# Designing a minibinder against a phage tail assembly chaperone

The site on this tail assembly chaperone, from an unclassified Caudoviricetes phage, mixes nonpolar helical surface with charged and hydroxyl-bearing side chains. A binder has to cover the former without leaving the latter buried and unpartnered. Every structure and outcome here was computed, and no affinity was measured.

Target sequence: MGAAEEIRRAGLKLRRAYRRASGANWSVAVEKTPEDDLVIGVVDENDELVMGDCVGNSENWIQDEDAEFIALMDPAFAKTVVDLLDIAEYSIDRLGESDPLIEKIAGIARKINEEKK

Starting binder, 65 residues: MKEPIVILAQLVIPLFSKLSKKFFRKDPDDLKEFISKKQSVRENGSEEDARELIRFTKDYLEKNQ

Here is the predicted structure of the unmutated complex.
């Protein structure tokens, strides 16, 4: 599969994903339960829950580092990655698929296109 | 640590610079704006500036397909 097709495919995949996701800007939310336990989750810009348990159940606790990573990879970030992929796609006719910058961006696209097991 | 979006913008800068110098030198005001946004990313390195540069570059290339 050529670089142009990989880049276009990754863009479509990410567009589908962020259009279905909650909100656009995610952040880590930390709440204190009546028992003084800390509960961590991820919320969108409307303080609506993206991930985690809104009642503070410790059995559903996510690690701080995972919550921070999840919040970093929000729909706004994905949309910006799509903008990068579009820039590369628009550049291929003039730079060629063998251009080192195109190859680097195609590598990112291939990672996005990988199926998870 | 550097924001991931700033790293992505660093890919856009050389890519668009190649294109604008060789293929799309028809809009002097837009080129001036690109240079300004590029400088802002290099000086500040902020996430907002990086997003603006990437968005500007995409919009420019769509217009000049």
């Amino acid at each position: 599969m050529g670089a142009a097709e990989e880049i276009r495919r990754a863009g479509l995949k990410l567009r589908r994903a962020y259009r279905r996701a909650s909100g656009a800007n995610w952040s880590v939310a930390v709440e204190k339960t009546p028992e003084d336990d800390l509960v961590i989750g991820v919320v969108d810009e409307n303080d609506e829950l993206v991930m985690g348990d809104c009642v503070g159940n410790s059995e559903n606790w996510i690690q701080d580092e995972d919550a921070e990573f999840i919040a970093l990879m929000d729909p706004a970030f994905a949309k910006t990655v799509v903008d990068l992929l579009d820039i590369a796609e628009y550049s291929i006719d003039r730079l060629g698929e063998s251009d080192p910058l195109i190859e680097k961006i195609a590598g990112i696209a291939r990672k996005i296109n990988e199926e998870k097991k | 640590m550097k924001e991931p979006i700033v790293i992505l913008a660093q890919l856009v800068i050389p890519l668009f610079s190649k294109l604008s110098k060789k293929f799309f030198r028809k809009d002097p005001d837009d080129l001036k704006e690109f240079i300004s946004k590029k400088q802002s990313v290099r000086e500040n390195g902020s996430e907002e500036d990086a997003r603006e540069l990437i968005r500007f570059t995409k919009d420019y290339l769509e217009k000049n397909q």

In the starting model, binder helix 1 ran along the target from Leu72 and Phe77 to Leu95 and Leu101, while helix 3 met target Asp83, Asp86, Ile87 and Tyr90. Each step made several substitutions in the parent sequence, the best design up to that point, and only an improvement replaced it. Substituted residues always belong to the binder.

## 1. Positions 15 and 19

With histidine in place of Leu15 and lysine in place of Leu19, the complex was predicted to form less readily. Both leucines sat on helix 1, Leu15 against target Ile87, Ser91, Leu95 and Leu101, and Leu19 against Ser91, Arg94 and Leu95. The variant had no reliable pose. Polar groups probably suited this largely nonpolar patch poorly, and lysine could also have repelled target Arg94.

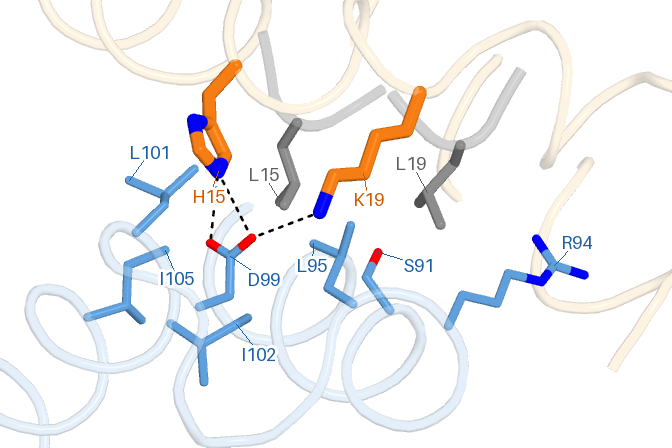
Histidine 15 and lysine 19 near target Ser91, Arg94, Leu95 and Leu101, with old side chains gray, new ones orange and target residues blue. These views use one predicted model apiece and draw its polar contacts as dashes; some don't hold up in repeat predictions, and the text doesn't count them.

## 2. Positions 8 and 55

Predicted binding with phenylalanine in place of Leu8 and methionine in place of Arg55 was worse than the parent's. Leu8, on helix 1, had rested on target Phe77, Val81 and Leu84, and Arg55, on helix 3, had formed a salt bridge with Asp83. The variant could not be placed with confidence. The ring may have been too bulky, and methionine could not keep the charge pair.

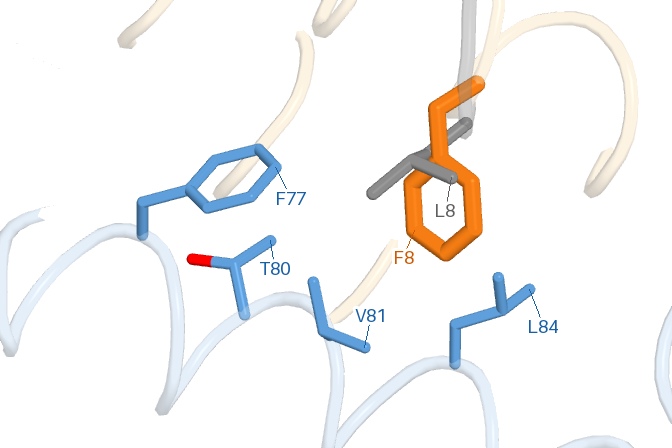
Phenylalanine 8, overlaid on the parent's pose, beside target Phe77, Val81 and Leu84.

## 3. Positions 19, 54 and 58

For the variant with serine in place of Leu19, valine in place of Ile54 and alanine in place of Lys58, expected binding was weaker. On helix 3, Ile54 had leaned on target Asp83, and Lys58 had paired with Asp83 and Asp86 while touching Ile87. No dependable pose emerged. All three side chains shrank, and the lost packing and salt bridges plausibly outweighed any relief from moving Lys58's charge away from the target's Arg15.

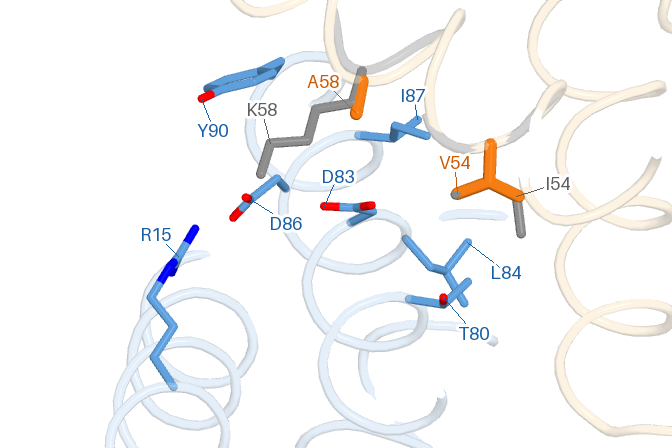
Alanine 58 and valine 54, overlaid on the parent's pose, near target Asp83, Asp86 and Ile87.

## 4. Positions 23 and 54

Owing to asparagine in place of Phe23 and leucine in place of Ile54, the modelled complex weakened. Phe23, late in helix 1, had lain against target Arg94, and a small amide offers much less surface than a ring. Leucine kept the size of Ile54 but changed its branching beside target Asp83. With the pose uncertain, neither explanation could be confirmed.

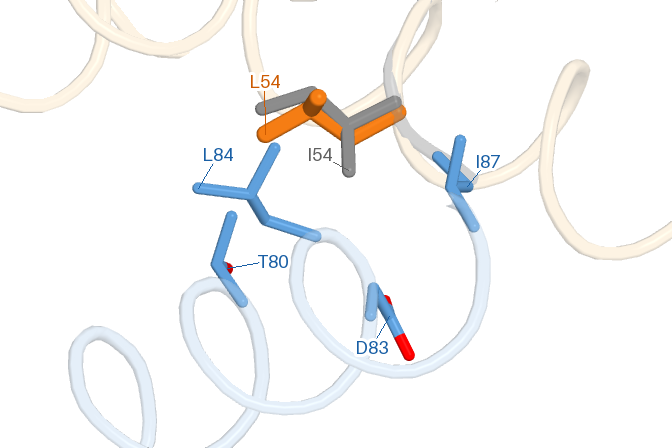
Leucine 54, overlaid on the parent's pose, near target Thr80, Asp83 and Ile87.

## 5. Positions 15, 51 and 61

The variant with lysine in place of Leu15, proline in place of Arg51 and tryptophan in place of Leu61 was predicted to bind more weakly. On helix 3, Arg51 had only grazed target Ala76, Phe77 and Thr80, whereas Leu61 had sat on Ile87 and Tyr90. The model found no convincing arrangement. A charge in a nonpolar patch, a proline within a helix and a much larger side chain were each plausible causes.

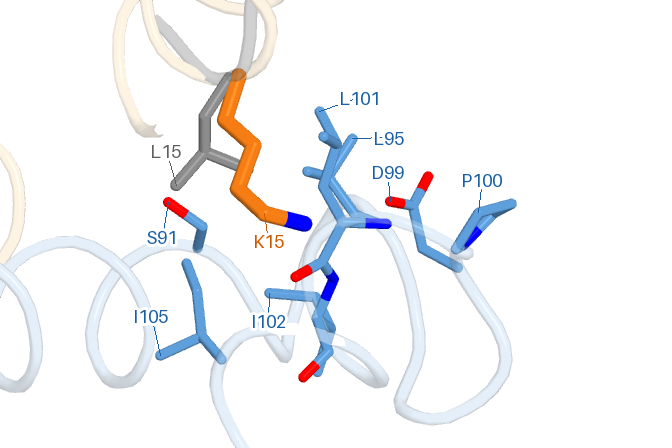
Lysine 15, overlaid on the parent's pose, among target Leu95, Leu101 and Ile105.

## 6. Positions 51 and 57

According to the prediction, isoleucine in place of Arg51 and valine in place of Thr57 made the binder better at holding the target. Ile51 merely brushed target Thr80, Val57 kept helix 3 against Ile87, and binder Leu8 gained contact with Thr80. Valine resembles threonine with a methyl replacing the hydroxyl, which may have suited the nonpolar Ile87, although its contribution was not isolated. This variant became the parent sequence.

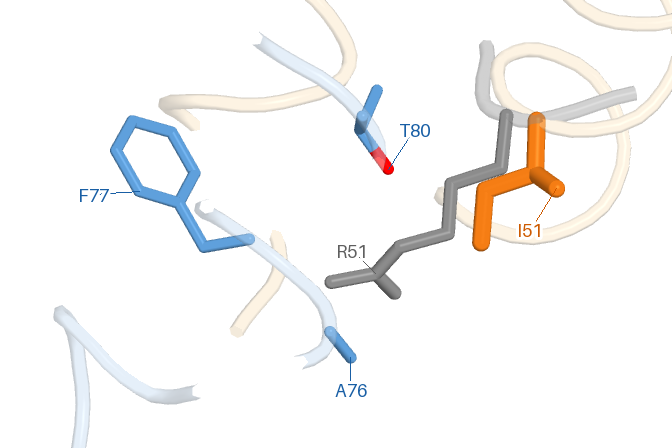
Isoleucine 51 near target Ala76, Phe77 and Thr80.

## 7. Positions 19, 22 and 55

With alanine in place of Leu19, glutamine in place of Lys22 and histidine in place of Arg55, the modelled complex formed far less readily and had no settled pose. In this parent, Lys22 on helix 1 had no consistent target contact, and Arg55 only skimmed Asp83. That made the lost leucine surface against target Ser91, Arg94 and Leu95 the likeliest cause.

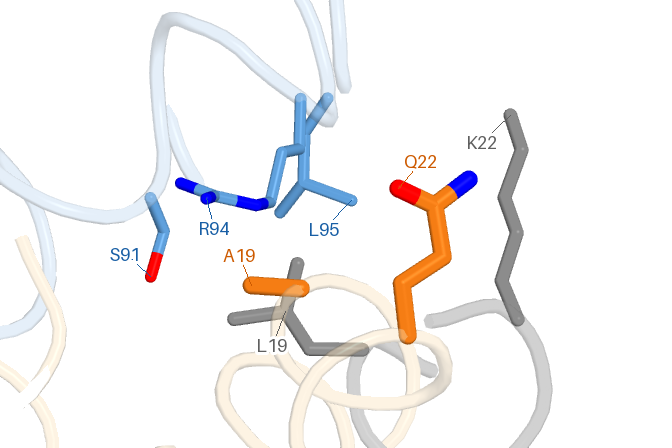
Alanine 19 and glutamine 22, with target Ser91, Arg94 and Leu95.

## 8. Positions 19 and 55

Computed binding with methionine in place of Leu19 and proline in place of Arg55 was much worse than the parent's, and the binder's placement was uncertain. Methionine preserved nonpolar character beside target Leu95 but was more flexible than leucine. Proline may have distorted helix 3, so this step said little about methionine alone.

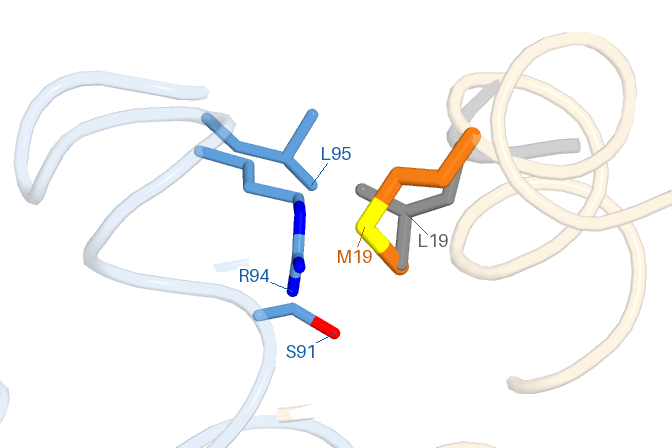
Methionine 19 beside target Ser91, Arg94 and Leu95.

## 9. Positions 15 and 57

For the variant with phenylalanine in place of Leu15 and threonine in place of Val57, expected binding was far weaker. No trustworthy pose was found. Threonine returned a hydroxyl to the position facing target Ile87, and the ring may have crowded the space Leu15 had filled among Ile87, Leu95 and Leu101.

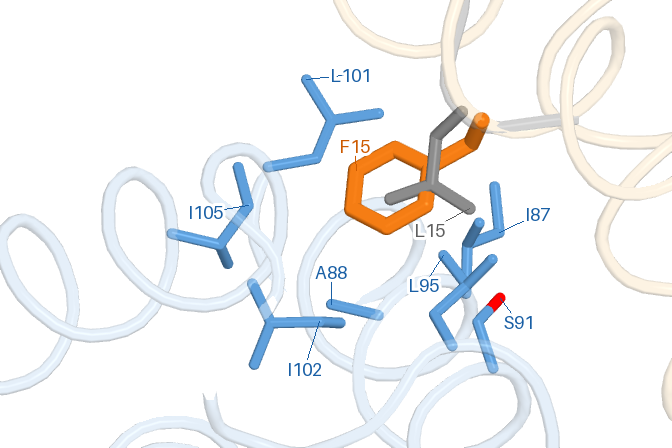
Phenylalanine 15 among target Ile87, Leu95, Leu101 and Ile105.

## 10. Positions 8, 15 and 19

Owing to tyrosine in place of Leu8, isoleucine in place of Leu15 and tyrosine in place of Leu19, the predicted complex weakened greatly and lost its defined pose. These leucines had lined helix 1 from target Thr80 and Val81 to Leu95 and Leu101. Two large rings and a β-branched side chain probably disturbed that fit, despite remaining largely hydrophobic.

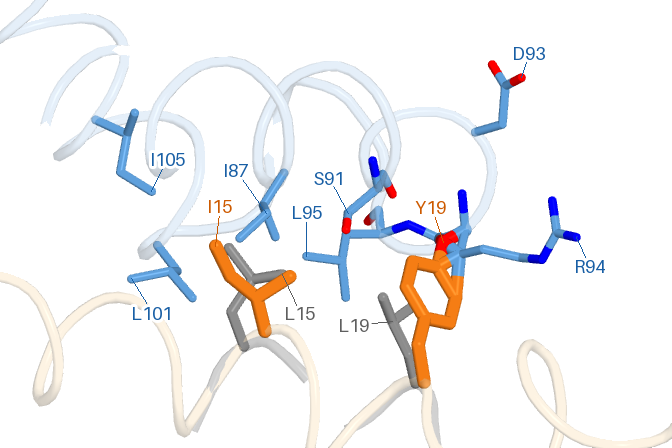
Isoleucine 15 and tyrosine 19 near target Ile87, Ser91, Arg94 and Leu95.

## 11. Positions 5 and 24

The variant with tyrosine in place of Ile5 and isoleucine in place of Phe24 was predicted to bind more strongly. Near the start of helix 1, Tyr5 kept the packing on target Phe77 and Thr80 and added a hydrogen bond to the Phe77 backbone. Binder Leu15 also reached target Ala88. Loop position 24 had no stable contact before or after, so tyrosine was the more likely contributor. Both substitutions entered the parent sequence.

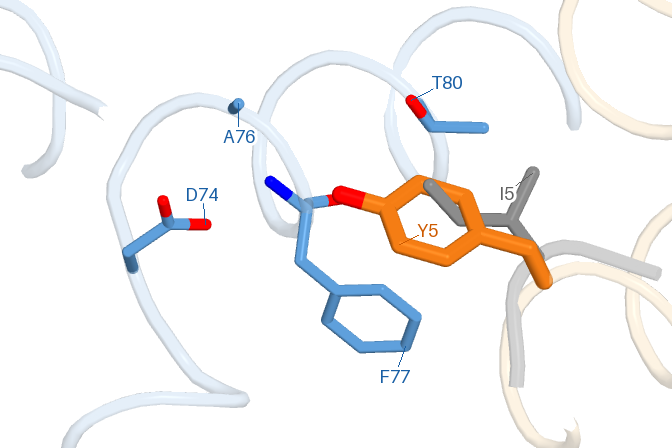
Tyrosine 5 beside target Phe77 and Thr80.

## 12. Positions 51 and 61

According to the prediction, asparagine in place of Ile51 and tyrosine in place of Leu61 made the binder worse at holding the target. Asn51 hydrogen-bonded to target Thr80, and Tyr61 to Ser91 while still covering Ile87 and Tyr90. However, binder Ile54 lost its contact with Asp83. The new bonds may not have repaid the cost of stripping water from polar groups and disturbing that packing.

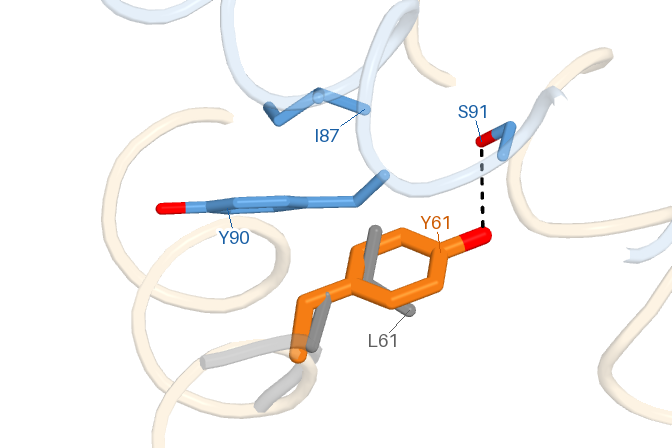
Tyrosine 61 with target Ile87, Tyr90 and Ser91.

## 13. Positions 5 and 19

With leucine in place of Tyr5 and glutamine in place of Leu19, the complex was predicted to form much less readily. Leu5 still touched target Phe77 and Thr80 but lacked the backbone hydrogen bond. Gln19 hydrogen-bonded to Ser91 and Arg94 but left Leu95. Binder Leu8 also lost target Thr80, and Leu15 lost Ala88, suggesting that helix 1 sat less snugly.

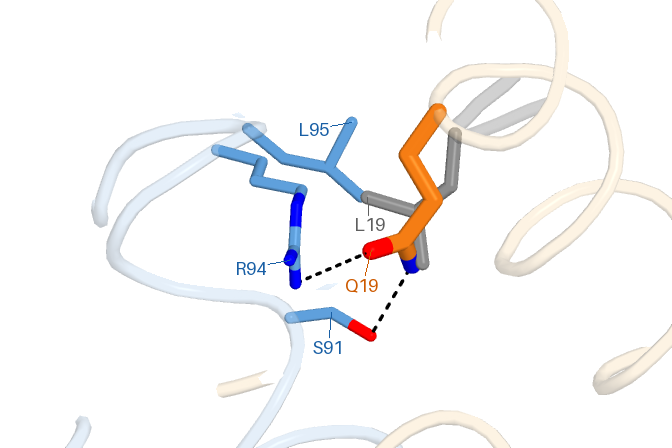
Glutamine 19 with target Ser91, Arg94 and Leu95.

## 14. Positions 14 and 51

Modelled binding with glutamate in place of Pro14 and glutamate in place of Ile51 was on par with the parent's. Pro14, in helix 1, had rested on target Leu101, which Glu14 only grazed, and position 51 still just brushed Thr80. Binder Val12 gained target Leu84 while Ile54 lost Thr80. Both sites seemed peripheral enough to accept a charge, but the parent stayed unchanged.

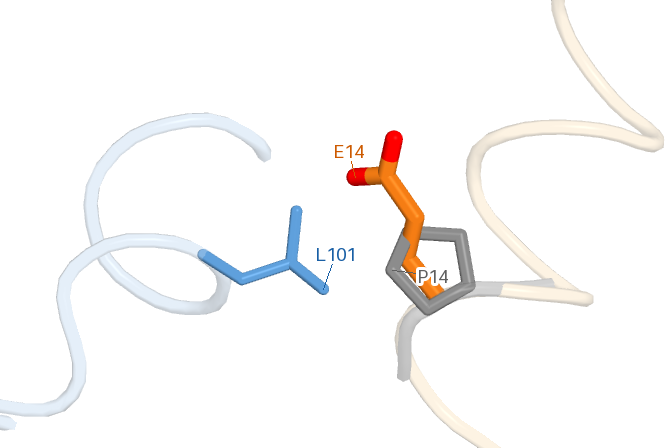
Glutamate 14 near target Leu101.

## 15. Positions 18 and 19

For the variant with phenylalanine in place of Lys18 and phenylalanine in place of Leu19, expected binding was much weaker, with no credible pose. Lys18, on helix 1, had touched target Leu95 and formed a salt bridge with Asp99 in a target loop. A ring could not supply that charge, and the second may have fitted Leu19's space poorly.

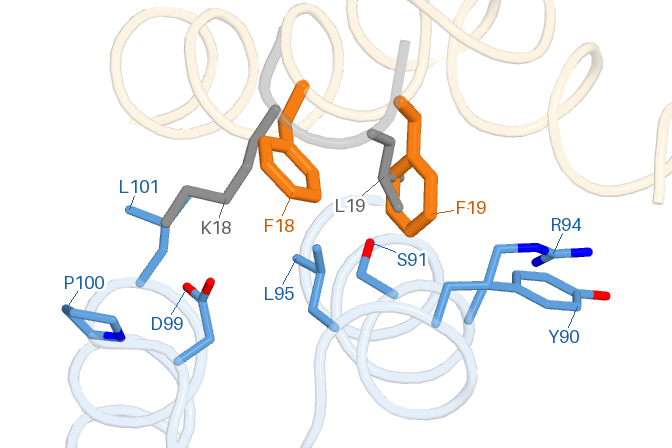
Phenylalanines 18 and 19 near target Arg94, Leu95 and Asp99.

## 16. Positions 1, 12 and 14

Owing to serine in place of Met1, alanine in place of Val12 and glutamate in place of Pro14, the modelled complex strengthened. Terminal Ser1 grazed target Leu72, as methionine had. Ala12 only skimmed Leu84 and Ile87, where valine had packed on Ile87, and Glu14 scarcely reached Leu101. Binder Ile54 lost target Thr80. These contacts did not explain the gain. Alanine and glutamate favor helices more than valine and proline do, so helix 1 may have been steadied, although Glu14 had brought no net gain in step 14. This variant became the parent sequence.

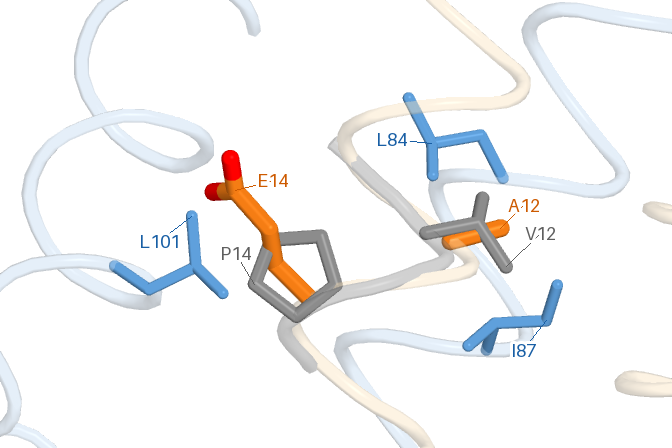
Alanine 12 and glutamate 14 with target Leu84, Ile87 and Leu101.

## 17. Positions 8 and 23

The variant with proline in place of Leu8 and leucine in place of Phe23 was predicted to bind far more weakly. Pro8 kept target Leu84 but lost Phe77, Thr80 and Val81, and may have bent helix 1. Leu23 still met Arg94, while binder Gln65 lost Tyr90. The contacts pointed mainly to position 8.

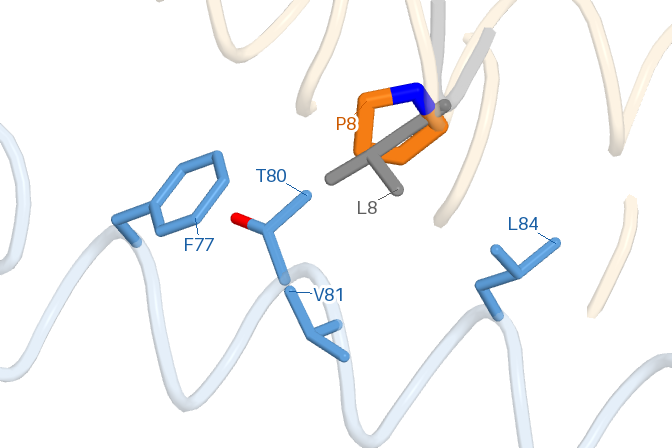
Proline 8 with target Phe77, Thr80, Val81 and Leu84.

## 18. Positions 10 and 18

According to the prediction, isoleucine in place of Gln10 and isoleucine in place of Lys18 made the binder much worse at holding the target, leaving its pose unresolved. Gln10, on helix 1, had made no lasting target contact. As in step 15, removing the charged partner of target Asp99 was a likely cause.

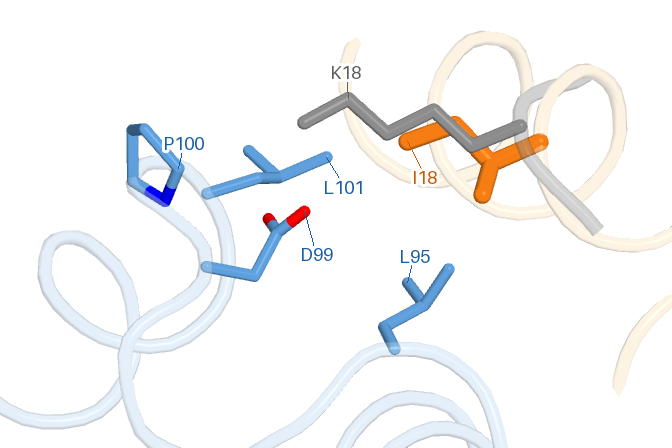
Isoleucine 18, overlaid on the parent's pose, near target Leu95 and Asp99.

## What the predictions favor

The best design came from step 16 and carried Ser1, Tyr5, Ala12, Glu14, Ile24, Ile51 and Val57. Its interface was modelled with confidence, and its predicted binding was far better than the starting binder's.

Final sequence: SKEPYVILAQLAIELFSKLSKKFIRKDPDDLKEFISKKQSVRENGSEEDAIELIRFVKDYLEKNQ

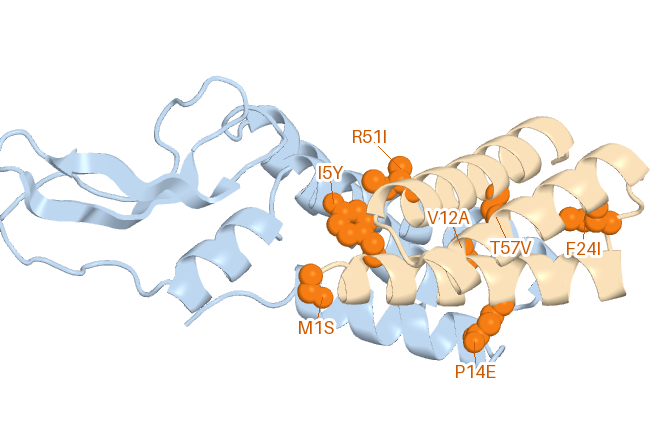
The whole final complex, with the target pale blue, the binder pale orange and side chains that differ from the start as orange spheres.

No substitution was tested alone, so these preferences are inferences. On binder helix 1, the predictions favor leucine at 8, 15 and 19, covering the target from Phe77 and Val81 to Leu95 and Leu101. Every variant that replaced one fared worse, whether the replacement was polar, small, aromatic or similar in size. They also favor tyrosine at 5 for the target's Phe77 backbone, lysine at 18 for Asp99, and a large nonpolar residue at 23 against Arg94. Helix-friendly residues appear to suit 12 and 14.

On helix 3, they favor aliphatic side chains at 54, 57 and 61, against target Asp83, Ile87 and Tyr90, and lysine at 58 for Asp83 and Asp86. Binder Glu62 kept its hydrogen bond to Tyr90 but was never varied. The changes to avoid are new prolines within the helices, rings at the leucine positions, loss of either salt-bridging lysine, and hydrogen bonds gained at the expense of packing.